The target was the heterocyst frequency control protein PatD from Cyanophyceae.

Target sequence: MLSNFHYQSYQEFAAILDELQANANSAQLDVAQLRRVFEQAQQLFRQQIVTMDTSDLAPSIASRVHSYHTEIDKQLRLLGVDVSFLQAARQPATIAARKAQICTRIQTLINYCQVLLEVGE

Starting binder sequence: SDEEKKKRKEIRKAAKIYAKALENGENPFVEPFITFALKKANKDDDELHDMLEELHNLVEKLLNGDEEAKEKIIKQLKRIIKYLE

Structure prediction before any mutation:
């Protein structure tokens, strides 16, 4: 069973991911704002989620939680590079393709976070 | 320009460090190199950007458990080093 602090951390992460998705889907894409919101998501993950104490959880639940934390870390690292490619892109077709890739990866992160929230029930 | 030549040297030096680390059995995170190189690269250098994109794809494969991607990452870093000579 997850603590109230753990549950609140996942809720905060989900909120930042929703903001990130809204920025990525904006018709007037602001890449600098997208980068700032991404950095907020990454900071929260590193400061509040990676550091979670799972020692009181049943081993199967702790293993599942750690697996999702590992997958989230992977996706955040790759997303950071995706945003860097978007910042460097000049051609409309390249920008559109990068935006679509970013949106897909954000949705994956949202789905992982939703699973973690359901574990906490 | 002299500034562009300096930036190319900086990218090339970083690529050599990462390639050597991987060859020596170390497993550094390559993502910081890609971000660094994208910041330094001439925006019009489409070939370098394509090489960095292939490197990003290989890093994703490695993170997903494709251990053969490590050798391909080393080869791609060496292609980038040669290109920047």
């Amino acid at each position: 069973m997850l603590s109230n602090f753990h549950y609140q951390s996942y809720q905060e992460f989900a909120a930042i991911l929703d903001e990130l998705q809204a920025n990525a889907n904006s018709a007037q894409l602001d890449v600098a704002q997208l980068r700032r919101v991404f950095e907020q998501a990454q900071q929260l993950f590193r400061q509040q989620i990676v550091t979670m104490d799972t020692s009181d959880l049943a081993p199967s639940i702790a293993s599942r939680v750690h697996s999702y934390h590992t997958e989230i870390d992977k996706q955040l690292r790759l997303l950071g590079v995706d945003v860097s490619f978007l910042q460097a892109a000049r051609q409309p077709a390249t920008i559109a393709a990068r935006k679509a890739q970013i949106c897909t990866r954000i949705q994956t992160l949202i789905n992982y976070c939703q699973v973690l929230l359901e574990v906490g029930e | 320009s002299d500034e562009e030549k300096k930036k190319r040297k900086e990218i090339r030096k970083a690529a050599k460090i990462y390639a050597k680390a991987l060859e020596n059995g170390e497993n550094p995170f390559v993502e910081p190199f890609i971000t660094f190189a994208l910041k330094k690269a001439n925006k019009d250098d489409d070939e370098l950007h394509d090489m960095l994109e292939e490197l990003h794809n290989l890093v994703e494969k490695l993170l997903n458990g494709d251990e053969e991607a490590k050798e391909k990452i080393i080869k791609q870093l060496k292609r980038i080093i040669k290109y920047l000579e």

All structures and effects on binding described here were computed predictions, not laboratory measurements.

## Mutant 1: positions 31 and 53

Following E to V at position 31 and E to D at position 53, the binder was predicted to bind far more weakly than the starting sequence, which remained the working design. V31 kept contact with target V81 but lost target R77, and binder T35 lost its hydrogen bond to target S84. D53 still touched target F85 and formed a salt bridge with target R98. The contacts pointed toward position 31, but neither substitution was tried alone.

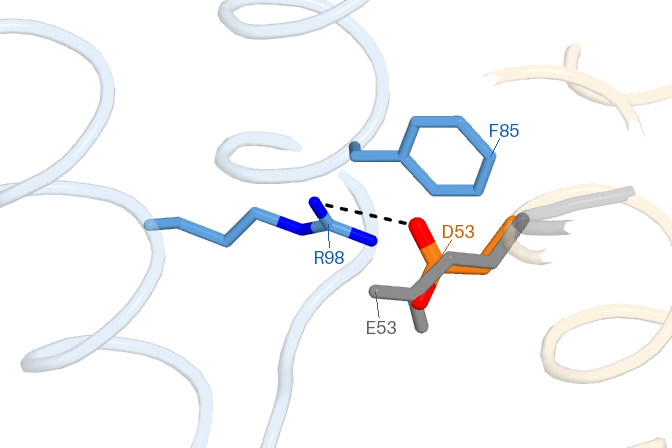
E to D at position 53, with the old side chain in gray, the new one in orange, and target F85 and R98 in blue. Only one of the repeated predictions is pictured each time, with dashes for its possible hydrogen bonds; the text goes by what most predictions agree on, which may be fewer bonds.

## Mutant 2: position 56

The binder with H to W at position 56 underperformed the working design in the prediction and was dropped. Both rings, on binder helix 3, lay against target L78, V81 and F85 and hydrogen bonded to target D82. The contacts did not explain the loss, though tryptophan may have been too bulky.

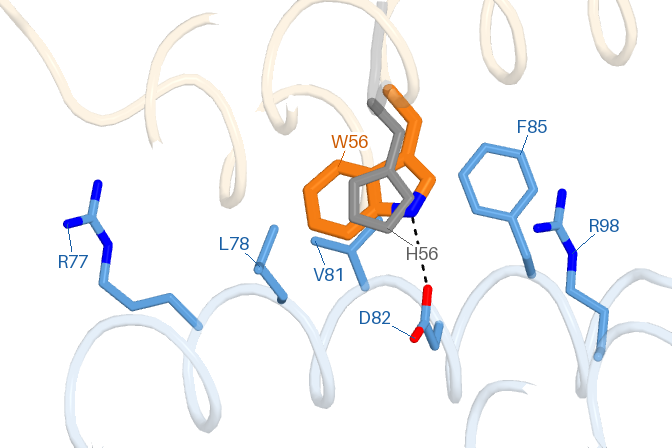
H to W at position 56, beside target L78, V81, D82 and F85.

## Mutant 3: position 35

The predicted outcome for T to S at position 35, compared with the working design, was a wash, so threonine stayed. Serine preserved the hydrogen bond from binder helix 2 to target S84, suggesting that threonine's extra methyl group contributed little.

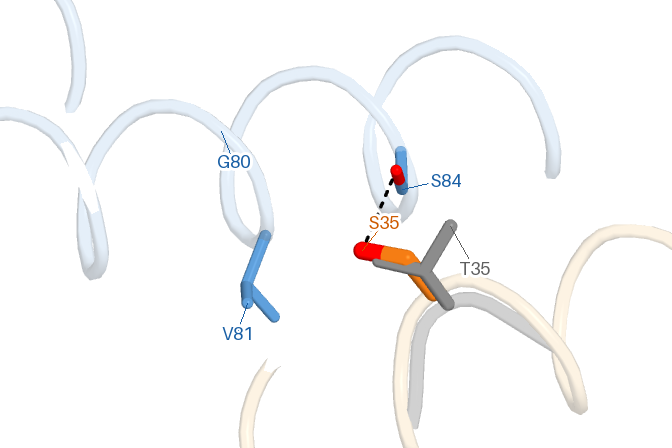
T to S at position 35, with target G80, V81 and S84.

## Mutant 4: position 63

After L to A at position 63, the binder was expected to bind more weakly, and leucine was retained. Leucine had rested against target K74 and L78 from helix 3, whereas alanine made only a backbone hydrogen bond to that lysine. This apparently could not replace the lost nonpolar contact.

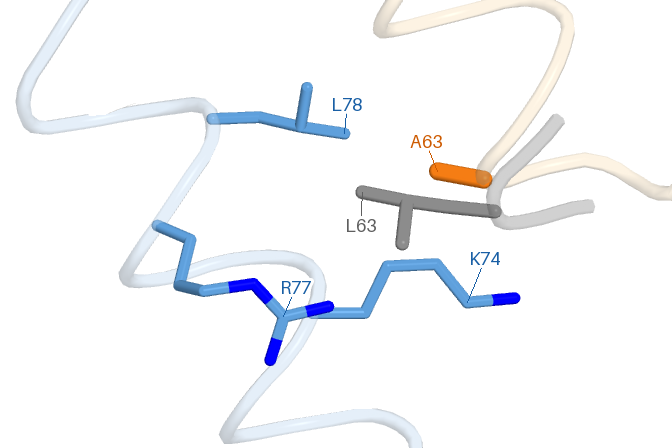
L to A at position 63, near target K74, R77 and L78.

## Mutant 5: position 60

The mutant with E to F at position 60 fell far short of the working design in predicted binding and was discarded. Phenylalanine preserved this helix 3 contact with target L78 but gave up the salt bridge to target R105. Losing that charge pair was the likely cost, despite a new hydrogen bond from binder K43 to the backbone of target Q87.

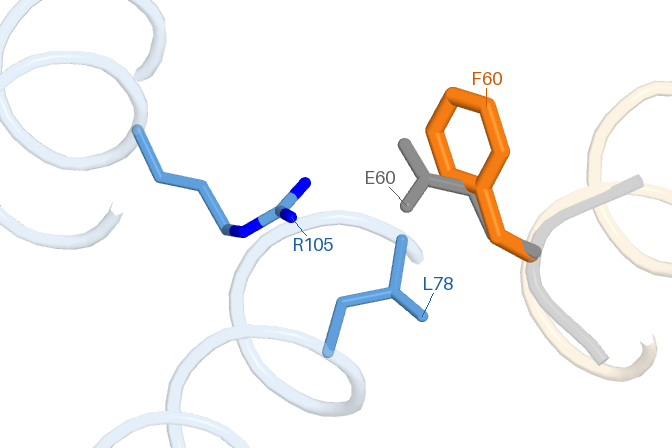
E to F at position 60, with target L78 and R105.

## Mutant 6: positions 44 and 52

The computed outcome for D to E at position 44 with L to I at position 52 was a large loss, and neither was kept. In a binder loop, D44 had formed a salt bridge with target R90, which E44 hardly touched. On helix 3, L52 had leaned on target F85, which I52 only grazed. Both substitutions conserved chemistry while altering shape, and either could have been responsible.

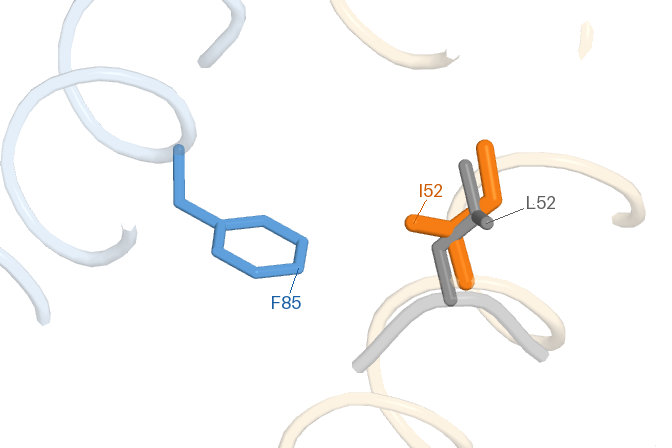
L to I at position 52, beside target F85.

## Mutant 7: position 29

Following F to N at position 29, the binder was predicted to bind more strongly and became the working design. In this loop, phenylalanine had simply lain against target R77. Asparagine kept that contact and added a hydrogen bond, so its polar amide probably suited the arginine better. The gain came even though target R90 lost a backbone hydrogen bond with binder K43 and a salt bridge with binder D46.

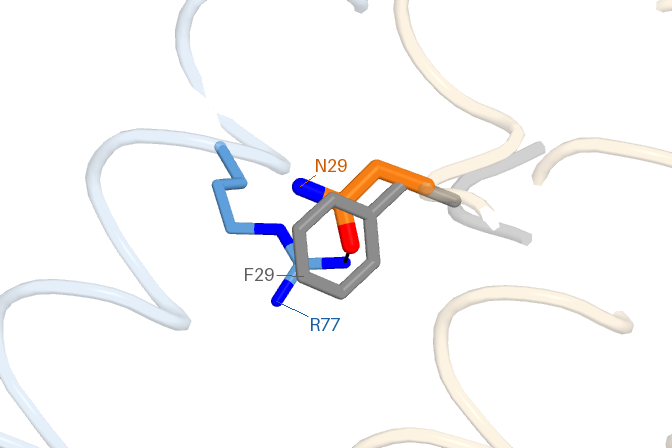
F to N at position 29, next to target R77.

## Mutant 8: position 59

The binder with V to P at position 59 was predicted to trail the working design by a wide margin and was set aside. Both residues only brushed target L78, while elsewhere binder D44 lost its salt bridge to target R90. Proline lacks the backbone NH needed for helical hydrogen bonding, so it plausibly disturbed helix 3.

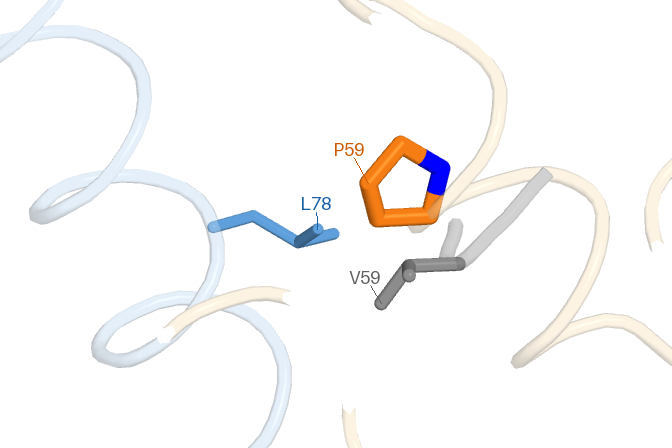
V to P at position 59, near target L78.

## Mutant 9: positions 31 and 49

The modelled outcome for E to D at position 31 with H to Y at position 49 was a gain, and both entered the working design. D31 kept a salt bridge to target R77 and contact with target V81. On helix 3, H49 had scarcely reached target F85 and A88. Y49 settled against both, along with target A89 and T94, and hydrogen bonded to the backbone of F85. Binder L38 also gained contact with target A88. Tyrosine's broader footprint was a plausible explanation, but its effect was not isolated.

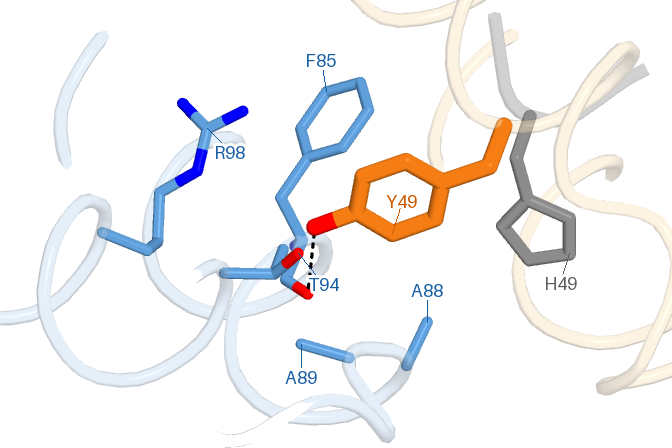
H to Y at position 49, among target F85, A88, A89, T94 and R98.

## Mutant 10: position 61

After K to A at position 61, the binder was expected to bind about as strongly as before, and lysine stayed. Neither residue made lasting contact with the target from this helix 3 site, which probably explained the tolerance, although contacts shifted elsewhere.

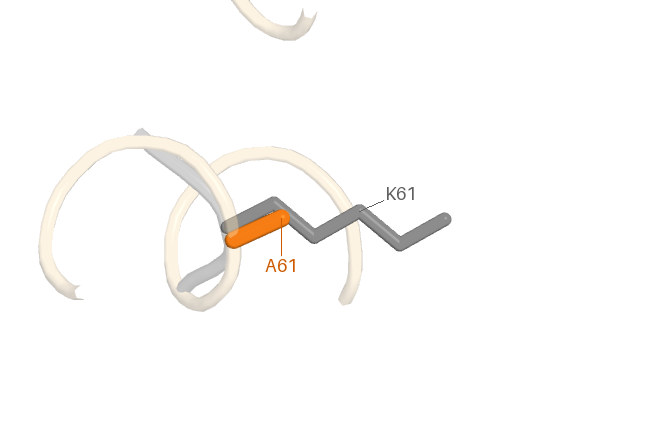
K to A at position 61, with no target residue close enough to draw.

## Mutant 11: position 56

The binder with H to F at position 56 matched the working design in the prediction and was not adopted. Phenylalanine touched target L78, V81, D82 and F85 without histidine's hydrogen bond to D82, and some contacts from binder helix 2 fell away. Since tryptophan had kept that bond and fared worse, ring size seemed to matter more than hydrogen bonding.

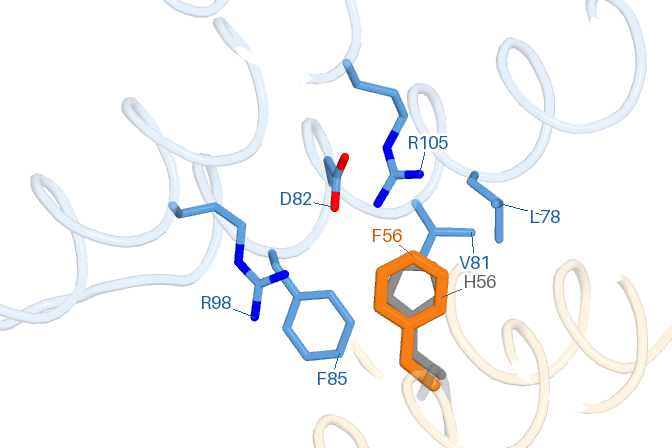
H to F at position 56, with target L78, V81, D82 and F85.

## Mutant 12: positions 38 and 52

Against the working design, L to F at position 38 with L to Y at position 52 gave a large predicted loss, so both leucines stayed. F38 still met target S84, F85 and A88, and Y52 still met target F85, but binder D31 lost its salt bridge to target R77. The larger rings may have crowded the interface, though their separate effects were unknown.

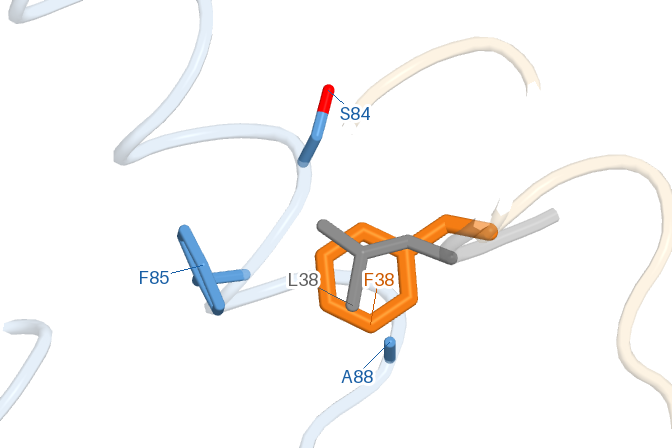
L to F at position 38, beside target S84, F85 and A88.

## Mutant 13: position 53

Following E to Y at position 53, the binder was computed to bind more strongly and became the working design. Tyrosine lay against target F85 and R98, as glutamate had, but without the salt bridge to R98. Binder D31 gained packing against target R77, while binder I34, T35 and L38 lost contacts. An aromatic ring can pair well with both phenylalanine and arginine, which may have outweighed the missing charge.

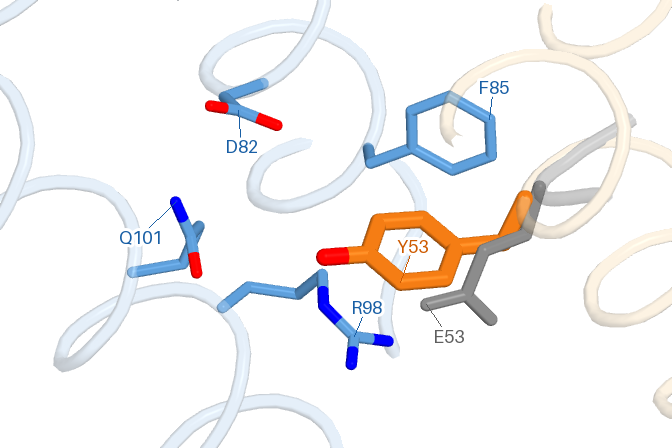
E to Y at position 53, near target D82, F85, R98 and Q101.

## Mutant 14: position 52

The mutant with L to A at position 52 was level with the working design in predicted binding and was not carried forward. Alanine still touched target F85, and the salt bridge to target R90 passed from binder D44 to D46. With binder Y49 and Y53 also covering F85, leucine's bulk was perhaps dispensable.

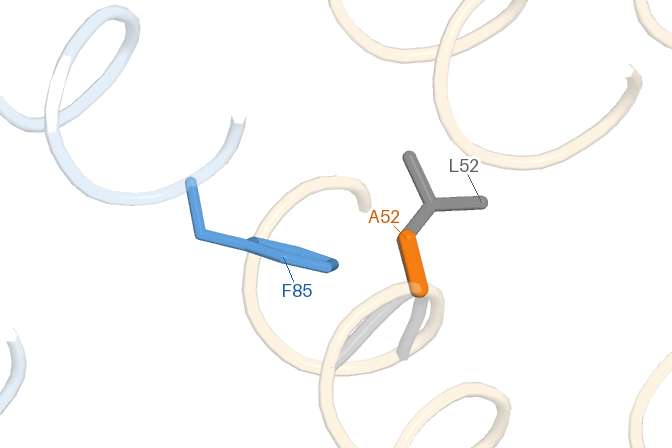
L to A at position 52, next to target F85.

## Mutant 15: positions 43 and 63

The predicted outcome for K to W at position 43 with L to R at position 63 was a large loss, and both were dropped. W43 largely lost the loop contact that lysine had made with target R90. R63 gave up leucine's packing against target K74, R77 and L78 and put a positive charge near R77. Binder N29 lost its hydrogen bond to that arginine, and binder D31 and H56 lost some packing, although binder Y53 gained a hydrogen bond to target Q101. Repulsion and lost packing were plausible causes, but neither substitution was isolated.

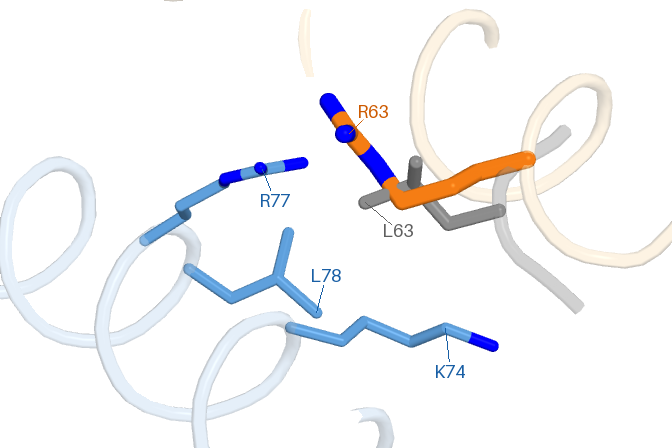
L to R at position 63, with target K74, R77 and L78.

## Mutant 16: positions 43 and 53

After K to Y at position 43 and Y to W at position 53, modelled binding was about as strong as before, and the working design stood. Y43 kept contact with target R90 and added a backbone hydrogen bond to it. W53 covered target F85 and R98 as tyrosine had, suggesting room for either ring.

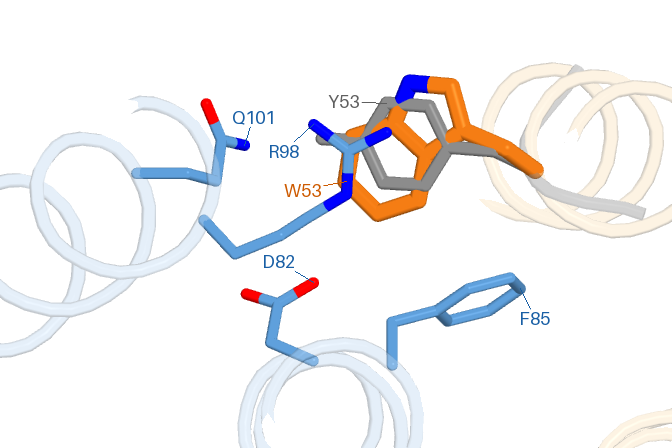
Y to W at position 53, beside target D82, F85, R98 and Q101.

## Mutant 17: position 43

The binder with K to Y at position 43 alone was predicted to match the working design, so lysine stayed. This time tyrosine only skimmed target R90, and binder D44 lost its salt bridge to that residue. These loop contacts therefore seemed to contribute little.

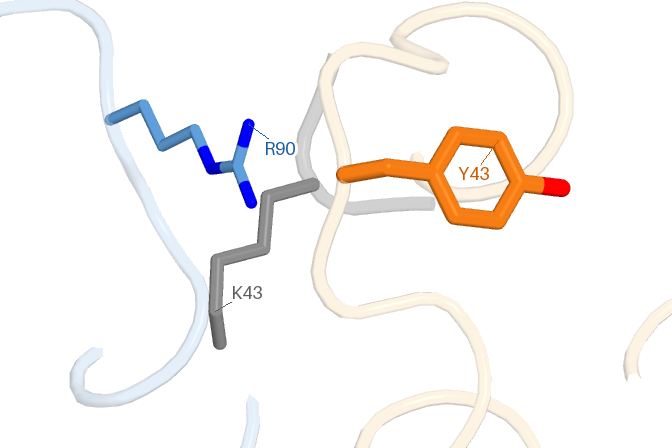
K to Y at position 43, near target R90.

## Mutant 18: position 64

The computed outcome for N to F at position 64 was a wash, leaving the working design unchanged. On helix 3, asparagine's hydrogen bond to target K74 gave way to packing against the same residue. Lysine has both a charged tip and a hydrocarbon stem, so the interactions may have been of similar value.

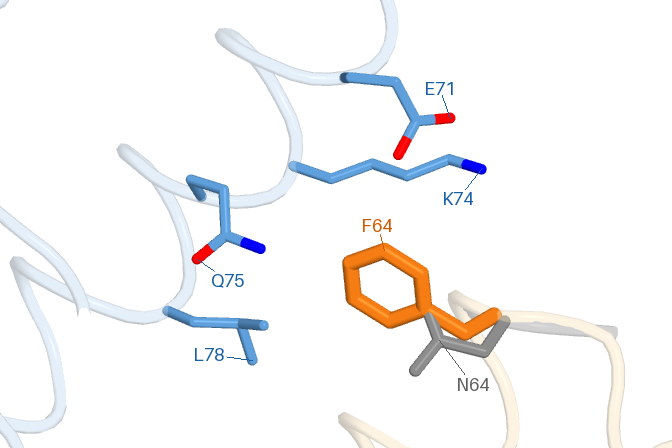
N to F at position 64, with target E71, K74, Q75 and L78.

## Mutant 19: position 38

Following L to W at position 38, the binder was predicted to bind far more weakly, and leucine was kept. From helix 2, leucine had touched target S84 and F85. Tryptophan met target S84 and A88 but lost F85, and binder D31 lost its packing against target R77. The large ring probably could not fit where leucine had sat.

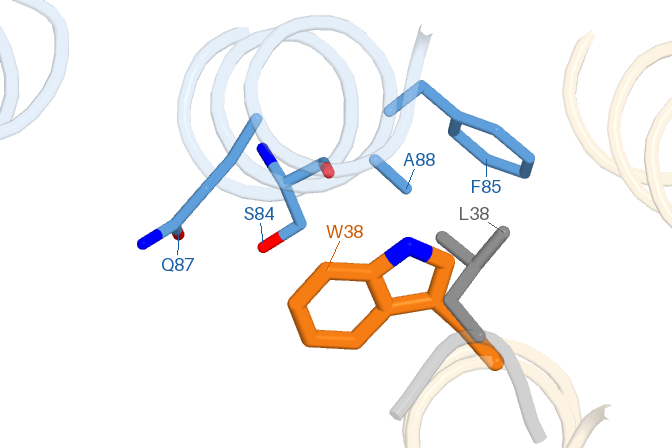
L to W at position 38, beside target S84, F85, Q87 and A88.

## The final design and what the predictions favored

The best design was mutant 13, with far better predicted binding than the start and a confidently modelled interface. It carried F to N at position 29, E to D at position 31, H to Y at position 49 and E to Y at position 53.

Final binder sequence: SDEEKKKRKEIRKAAKIYAKALENGENPNVDPFITFALKKANKDDDELYDMLYELHNLVEKLLNGDEEAKEKIIKQLKRIIKYLE

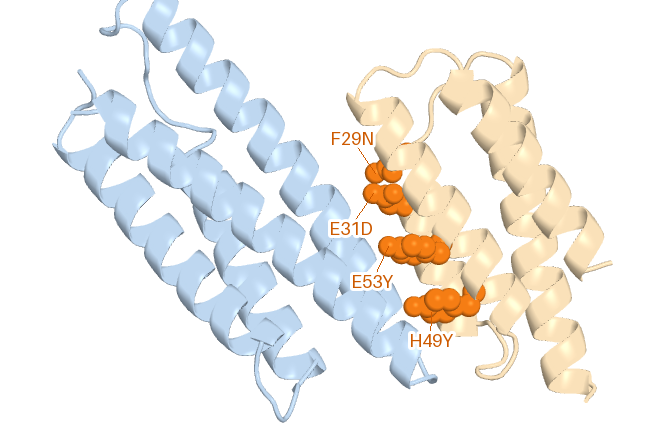
The whole final complex, with the target in pale blue, the binder in pale orange and side chains that differ from the start as orange spheres.

The predictions favored a binder that covered the target's nonpolar L78, V81 and F85 with closely fitting side chains. On the binder, this meant leucine at 38 and 63, a modest ring such as histidine or phenylalanine at 56, and tyrosine or perhaps tryptophan at 53. Tyrosine at 49, introduced together with aspartate at 31, extended the coverage toward target A89 and T94. Around this patch, the favored partners were polar or acidic: binder N29 and D31 for target R77, and binder E60 for target R105. Target R98, however, appeared to prefer an aromatic neighbor to a salt bridge.

Binder positions 35, 43, 61 and 64 tolerated the single substitutions tried, and 52 accepted alanine. The predictions argued against tryptophan at 38 or 56, proline within helix 3, phenylalanine in place of the acid at 60, and alanine at 63. Valine at 31, phenylalanine at 38, isoleucine or tyrosine at 52 and arginine at 63 also looked worth avoiding, though each was seen only alongside another substitution.